Scientist: The target is an ASCH domain-containing protein from Coriobacteriia: MKAISVLPIWGTFFLFGAKSIECRTWQTSHRGDLLICTSSRREPGGISGHAVCVAKLVDIVPFRKKHLELACMDEMPAKPSYAWILEDVRLIRPFPVKGKLRIYEVDEPVEVMSEPVANLSRRAEKEALDVINELYFPLVHFGDDPDARELWS

The starting minibinder is: MKRKFFKKDDASLIMQAYYSVSILLEDGDSGSLSDEAIEIIRAFMDLLKKYDEDLFEEFISYLKSGDLDGFRRFVFRLLRRR

Predicted complex (target, then binder):
Amino acid sequence: MKAISVLPIWGTFFLFGAKSIECRTWQTSHRGDLLICTSSRREPGGISGHAVCVAKLVDIVPFRKKHLELACMDEMPAKPSYAWILEDVRLIRPFPVKGKLRIYEVDEPVEVMSEPVANLSRRAEKEALDVINELYFPLVHFGDDPDARELWS
Amino acid sequence: MKRKFFKKDDASLIMQAYYSVSILLEDGDSGSLSDEAIEIIRAFMDLLKKYDEDLFEEFISYLKSGDLDGFRRFVFRLLRRR
Repeated sequence: MKAISVLPIWGTFFLFGAKSIECRTWQTSHRGDLLICTSSRREPGGISGHAVCVAKLVDIVPFRKKHLELACMDEMPAKPSYAWILEDVRLIRPFPVKGKLRIYEVDEPVEVMSEPVANLSRRAEKEALDVINELYFPLVHFGDDPDARELWS
Repeated sequence: MKRKFFKKDDASLIMQAYYSVSILLEDGDSGSLSDEAIEIIRAFMDLLKKYDEDLFEEFISYLKSGDLDGFRRFVFRLLRRR
């Protein structure tokens, strides 16, 4: 499956259905399934070094102010950029991945665990939250301390 | 809801608060929370007040009632900007 890497906090915005636009200075001819992976950078509240969700890349257009909300960005990018329009962001069983630059191939099987997170019924919302609590939360970083799991005690 | 968009740093705080509050409501044991977790919850309350007092009041209602599922759905809606 074609994949891209994002910073861990952007991954968090995808998982909760807040983010469906990715901002890049470059384009691709790829359309369809796109695996969202997180970089190895440690960010509090994020998951590092994993494939975390799958989406459908439906279009790429010049990035405009109207894209800021679904990109979860406060400001326009400093450089001319593109909005990658994603649909049907779905939770998966997360798995470790070594991220690469730009678009790359990930050969591991992808197990979809939810309906698209943007348009959940009450039942599907509960199921998505159960997946997040059982599969994702054990992977989340807390603080800059390597022993951030102390928040559980 | 008329509110500012959550920043990247706000999402980090919201996720850390989600865990800390989930422990508080799931266990009910005061020994479950570190000083850092308590400060995270306080900062989250300040964030909610900054964006919308109605959000703060809704959060307080989940704490008072011990409604873990309600709180988790609340955070999910909060991050989805709906």

Colleague: Every structure and every effect on binding here is computed, not measured.

Scientist: What do F5K, M15E, I40V and L79V do?

Colleague: They are predicted to be deleterious, and no reliable pose emerges. The binder's Met15 (helix 1) and Leu79 (helix 4) normally touch target Phe16. A charge and a shorter side chain may suit that greasy patch poorly.

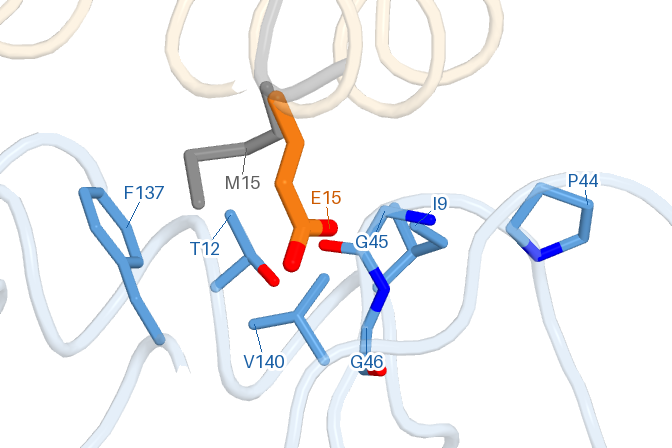
M15E overlaid on the earlier pose near target Thr12, Gly45 and Phe137, with the old side chain gray, the new orange and target residues blue. Each close-up shows one of several predicted models, with close polar atoms joined by dashes; the text counts only contacts that most of the models share.

Scientist: How about F5I with Y19N?

Colleague: The pair is predicted to be neutral, so the start remains the running best. In helix 1, binder Asn19 loses tyrosine's backbone hydrogen bond and its reach to target Val140 and Trp152, but still touches Phe137 and Phe142. The large ring seems dispensable.

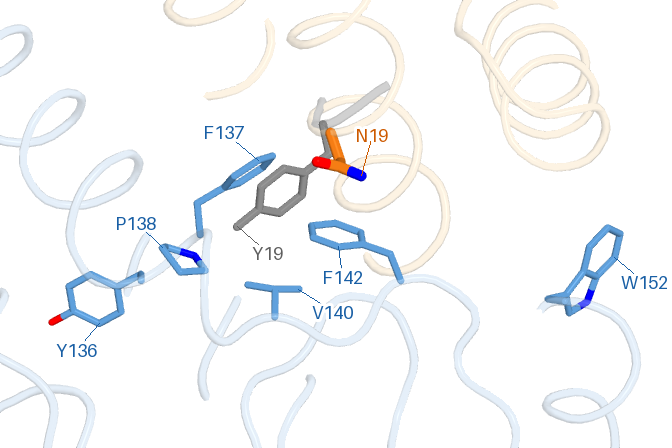
Y19N beside target Phe137, Phe142 and Trp152.

Scientist: And Q16L, E36S, R72Q and R80Q?

Colleague: This variant ranks higher and becomes the running best. Binder Leu16 offers a nonpolar surface to target Phe142 and Trp152, while binder Ser36 and Gln72 hydrogen-bond to target Asp145 and Asn133, respectively. Binder Gln80 gives up arginine's salt bridge to target Glu125 but bonds to the Phe16 and Val117 backbone. No single edit can take the credit.

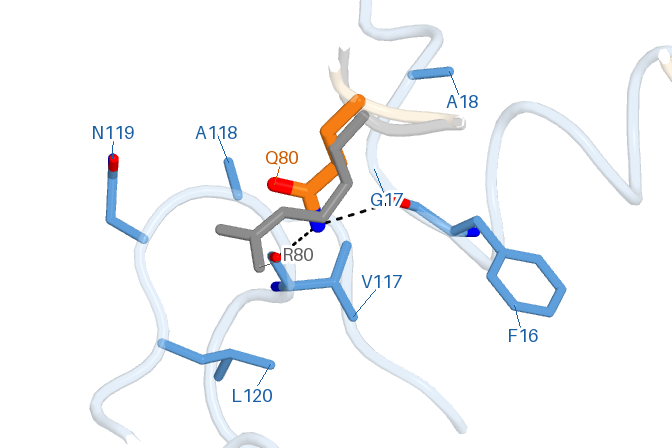
R80Q beside target Phe16, Gly17 and Val117.

Scientist: What follows from M15F, Y18R, A37P and R77Y?

Colleague: They come out far behind, without a dependable pose. A rigid ring may not fit where binder Met15 meets target Phe16 and Gly45, and proline could disturb helix 2. Binder Tyr18, which bonds to target Asn133, changes too, so blame is uncertain.

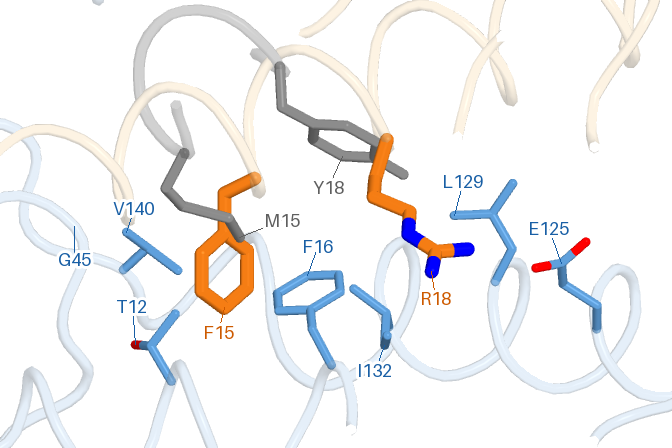
M15F and Y18R near target Thr12, Phe16 and Ile132.

Scientist: F6E, Y19L and Q80K?

Colleague: These are predicted to be very harmful, leaving the docking unresolved. Lysine may not reproduce binder Gln80's backbone hydrogen bonds, and binder Glu6 could put a charge near target Phe13. Leucine also replaces binder Tyr19 among the target's aromatic rings.

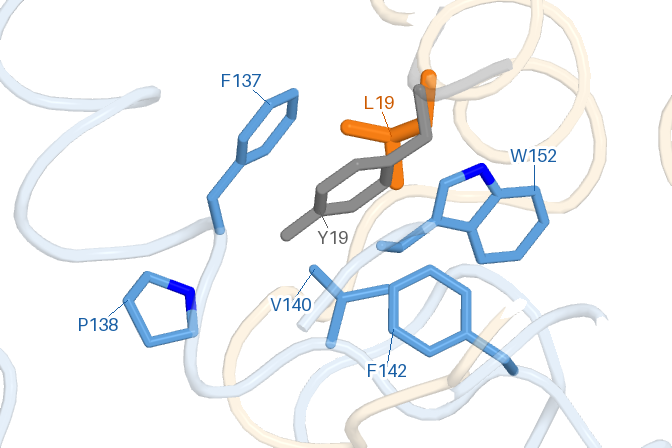
Y19L overlaid on the earlier pose near target Phe137, Phe142 and Trp152.

Scientist: How do F5Y, M15L and Q72V fare?

Colleague: They rank much lower, with no trustworthy pose. Valine cannot make binder Gln72's hydrogen bond to target Asn133. Branched leucine may also fit against target Phe16 and Gly45 less well than flexible methionine.

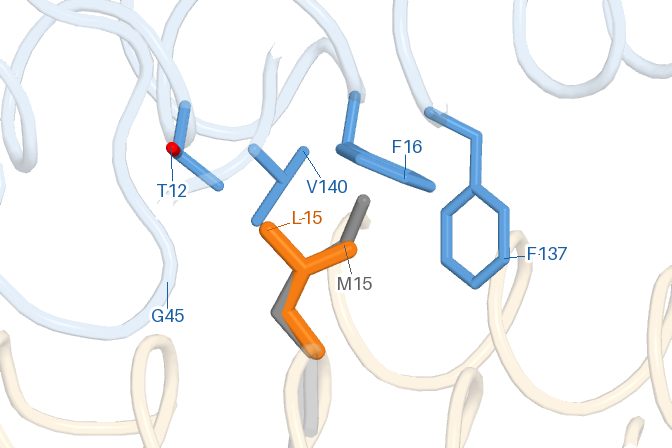
M15L near target Thr12, Phe16 and Gly45.

Scientist: What about M15K and L16F?

Colleague: The prediction puts them far behind and cannot place the binder convincingly. Lysine brings charge to the binder's nonpolar contact with target Phe16, and a ring replacing binder Leu16 might crowd target Gly45 and Phe142.

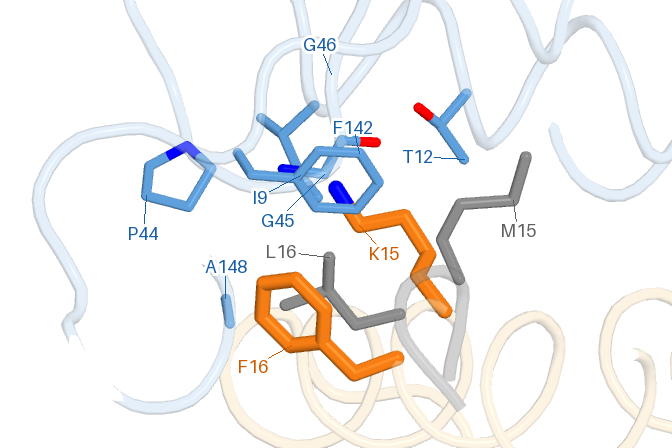
M15K and L16F near target Thr12, Gly45 and Phe142.

Scientist: Suppose we take Y19N, D27R and A37S?

Colleague: They are predicted to be beneficial, and all carry forward. Binder Arg27, in helix 1, forms a salt bridge with target Asp147, which aspartate could not. Binder Ser37, in helix 2, hydrogen-bonds to target Asp145 and Asp147, and binder Asn19 to target Trp152. Since Y19N was in a neutral variant earlier, the gain plausibly comes from engaging this acidic patch.

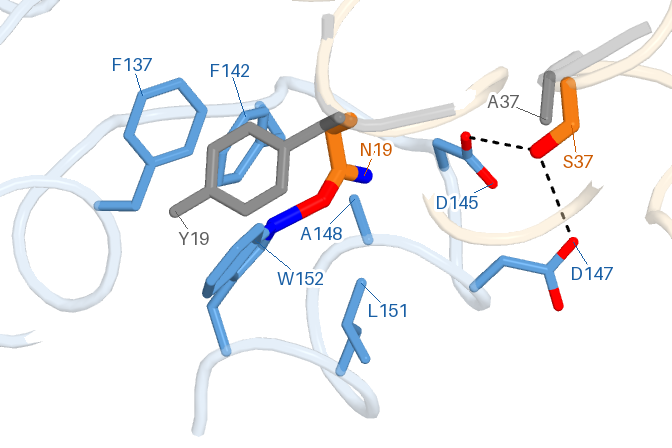
Y19N and A37S near target Asp145, Asp147 and Trp152.

Scientist: A11L and R73K?

Colleague: That variant ranks lower. Binder Leu11 adds contacts with target Ile9 and Thr12. In helix 4, however, binder Lys73 touches only target Leu129, losing arginine's salt bridge to Glu125 and hydrogen bond to the Arg122 backbone. Retaining the charge is apparently not enough.

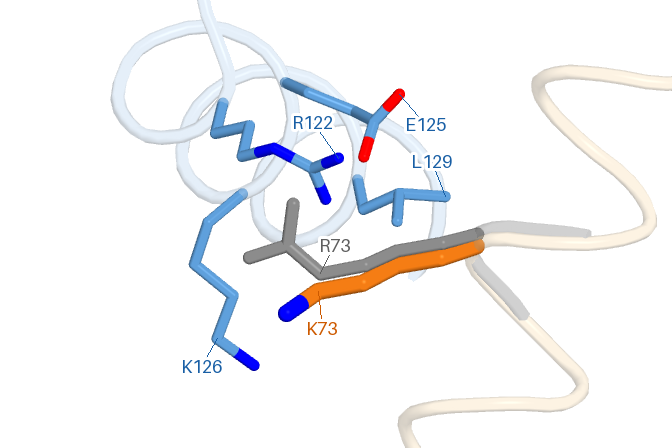
R73K near target Arg122, Glu125 and Leu129.

Scientist: What happens with E26D, S34L and Q72I?

Colleague: They are predicted to be strongly deleterious, and the pose becomes uncertain. Binder Ser34, in a loop, hydrogen-bonds to target Asp145 and Asp147, as binder Gln72 does to target Asn133. Hydrocarbon side chains can stand in for neither.

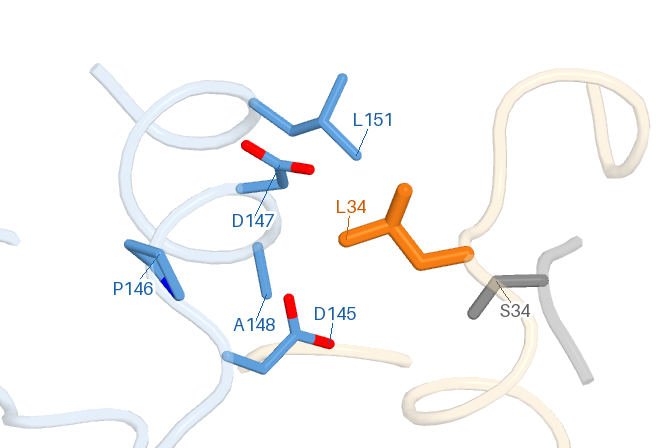
S34L near target Asp145, Pro146 and Asp147.

Scientist: And S12Q, L16S and R73M?

Colleague: They come out behind. Binder Gln12 loses serine's hydrogen bond to the target's Pro44 backbone, and binder Ser16 only grazes target Phe142. Binder Met73 still lies against target Glu125 but cannot form a salt bridge. Any of these losses could matter.

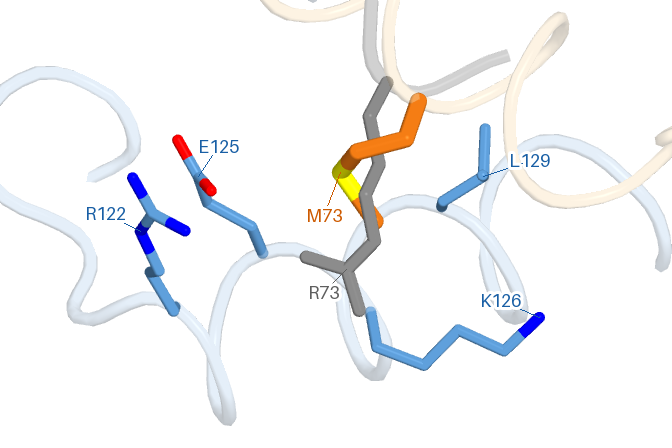
R73M near target Glu125 and Lys126.

Scientist: How about S20A, F76M and R82A?

Colleague: This variant ranks far lower and has no reliable pose. Binder Phe76, in helix 4, nestles among target Phe16, Leu120, Leu129 and Ile132, a hollow methionine may fill poorly. The binder's terminal Arg82, touching target Leu70, is also lost.

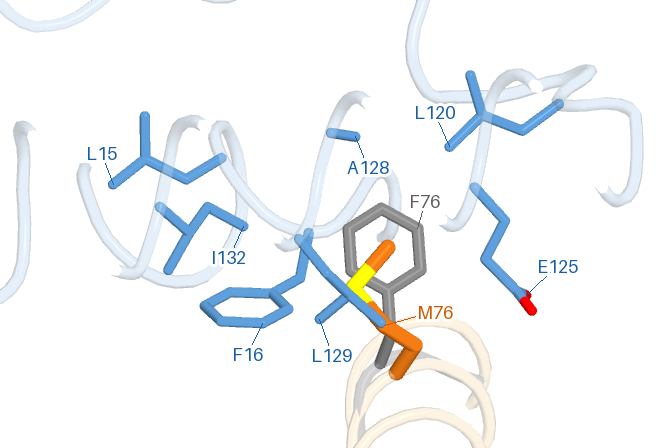
F76M among target Phe16, Leu120, Leu129 and Ile132.

Scientist: S12M, M15D and Y18L?

Colleague: They are predicted to be highly harmful, with no settled placement. Together they remove the side chains that hydrogen-bond helix 1 to target Pro44 and Asn133, and put a carboxylate where binder Met15 meets target Phe16 and Phe137.

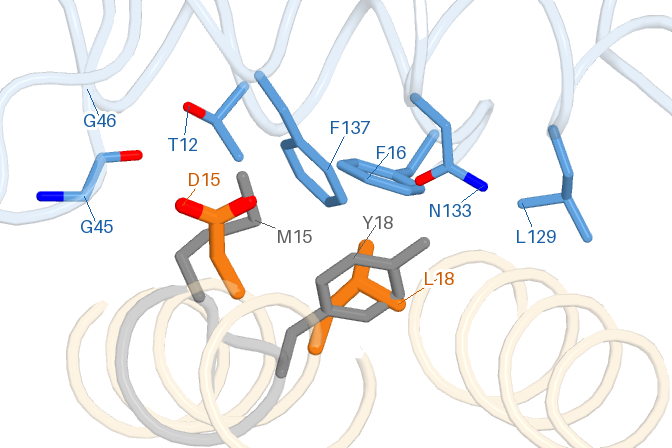
M15D and Y18L near target Phe16, Asn133 and Phe137.

Scientist: What do F5I, L33Q, S34D and F76L give?

Colleague: A variant far behind in the prediction, lacking a credible pose. Binder Asp34 would probably repel target Asp145 and Asp147, and leucine may underfill the hollow that binder Phe76 occupies.

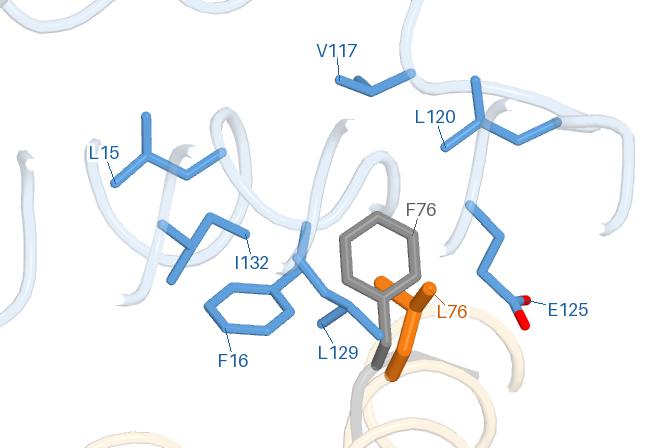
F76L among target Phe16, Leu120 and Ile132.

Scientist: What about Y18R with L78F?

Colleague: They are predicted to be helpful, giving a new running best, so Y18R need not have caused the earlier setback. Binder Arg18 keeps tyrosine's hydrogen bond to target Asn133 and contact with Phe137, while binder Phe78 makes no consistent target contact. Elsewhere some packing appears and some salt bridges vanish, so the contacts do not clearly explain the gain.

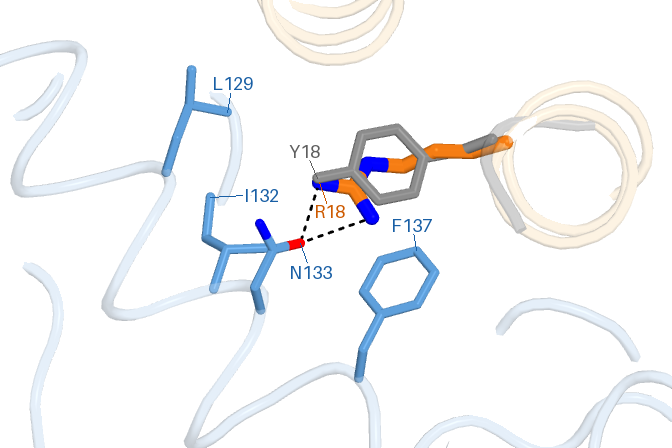
Y18R beside target Asn133 and Phe137.

Scientist: K4D, D9N and I40K?

Colleague: They rank much lower, and the docking is unresolved. Binder Lys4 has no lasting target contact, and binder Asp9 and Ile40 only brush target Ile9 and Asp145, respectively. Contacts do not explain this, though lysine might unsettle the packing of helix 2.

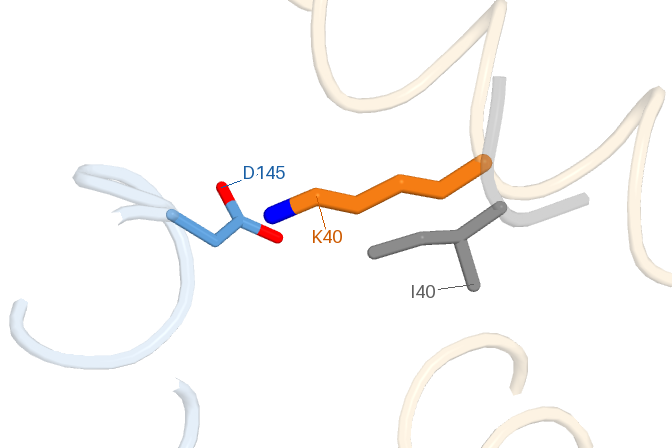
I40K overlaid on the earlier pose near target Asp145.

Scientist: And E26D, S34D and R73W?

Colleague: These come out far behind, with no dependable pose. Binder Asp34 again sets acid against acid at target Asp145 and Asp147, and bulky tryptophan may not fit where binder Arg73 lies along target Glu125 and Leu129.

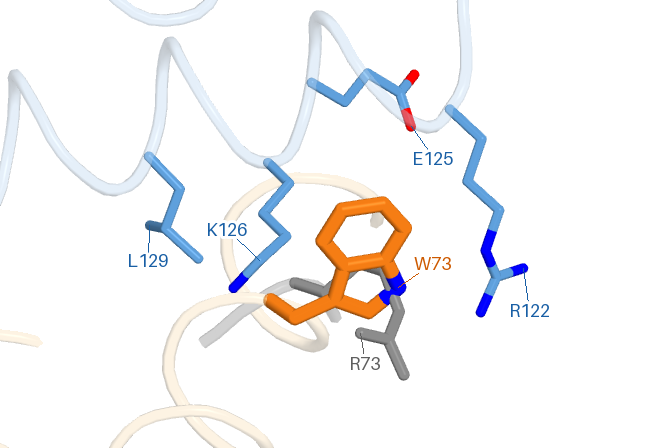
R73W near target Arg122, Glu125 and Leu129.

Scientist: How do E26R, K50E and D69E fare?

Colleague: They come out ahead in the prediction and are kept. Binder Arg26, in helix 1, rests on target Leu151, which glutamate hardly reached, and its charge may suit the acidic surroundings. Binder Glu69, in helix 4, now touches target Lys126, while binder Glu50 has no regular target contact. Their separate contributions are unknown.

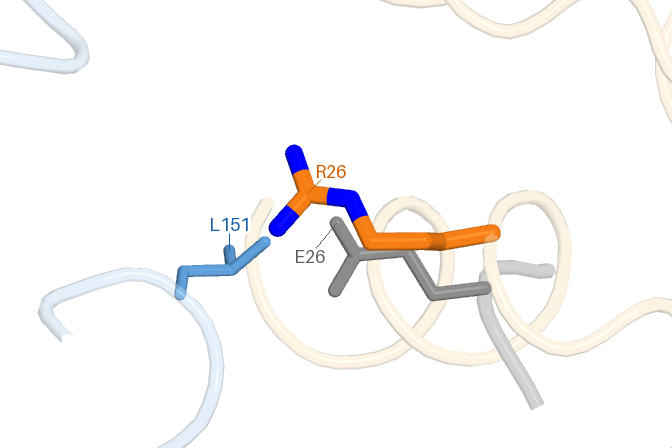
E26R beside target Leu151.

Scientist: Which design is best overall?

Colleague: That one, which ranks far higher than the start and has a confidently predicted interface. It carries Q16L, Y18R, Y19N, E26R, D27R, E36S, A37S, K50E, D69E, R72Q, L78F and R80Q: MKRKFFKKDDASLIMLARNSVSILLRRGDSGSLSDSSIEIIRAFMDLLKEYDEDLFEEFISYLKSGDLEGFQRFVFRFLQRR

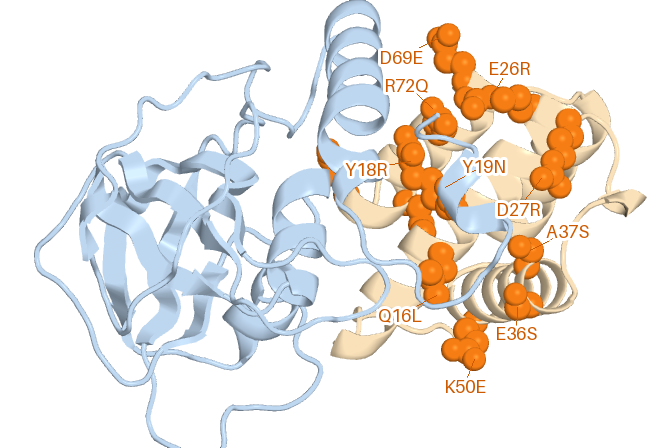
The final complex, with the target pale blue, the binder pale orange and side chains that differ from the start as orange spheres.

Scientist: So what does this target want from a binder?

Colleague: The predictions favor a nonpolar center, with binder Met15 against target Phe16 and Phe137, binder Phe76 in the hollow by target Leu120 and Ile132, and binder Leu16 on target Phe142. Around it they favor hydrogen bonds from binder Ser12 to the target's Pro44 backbone, binder Arg18 and Gln72 to target Asn133, and binder Gln80 to the target's Phe16 and Val117 backbone. Binder Arg73 pairs with target Glu125. The target's acidic stretch of Asp145, Asp147 and Glu150 suits serines at binder positions 34 and 37 and arginine at 27.

They disfavor replacing binder Met15, Phe76 or Arg73, even conservatively, putting an acid or leucine at 34, and making 72 nonpolar. These edits always came with others, so each warning is an inference from recurring patterns.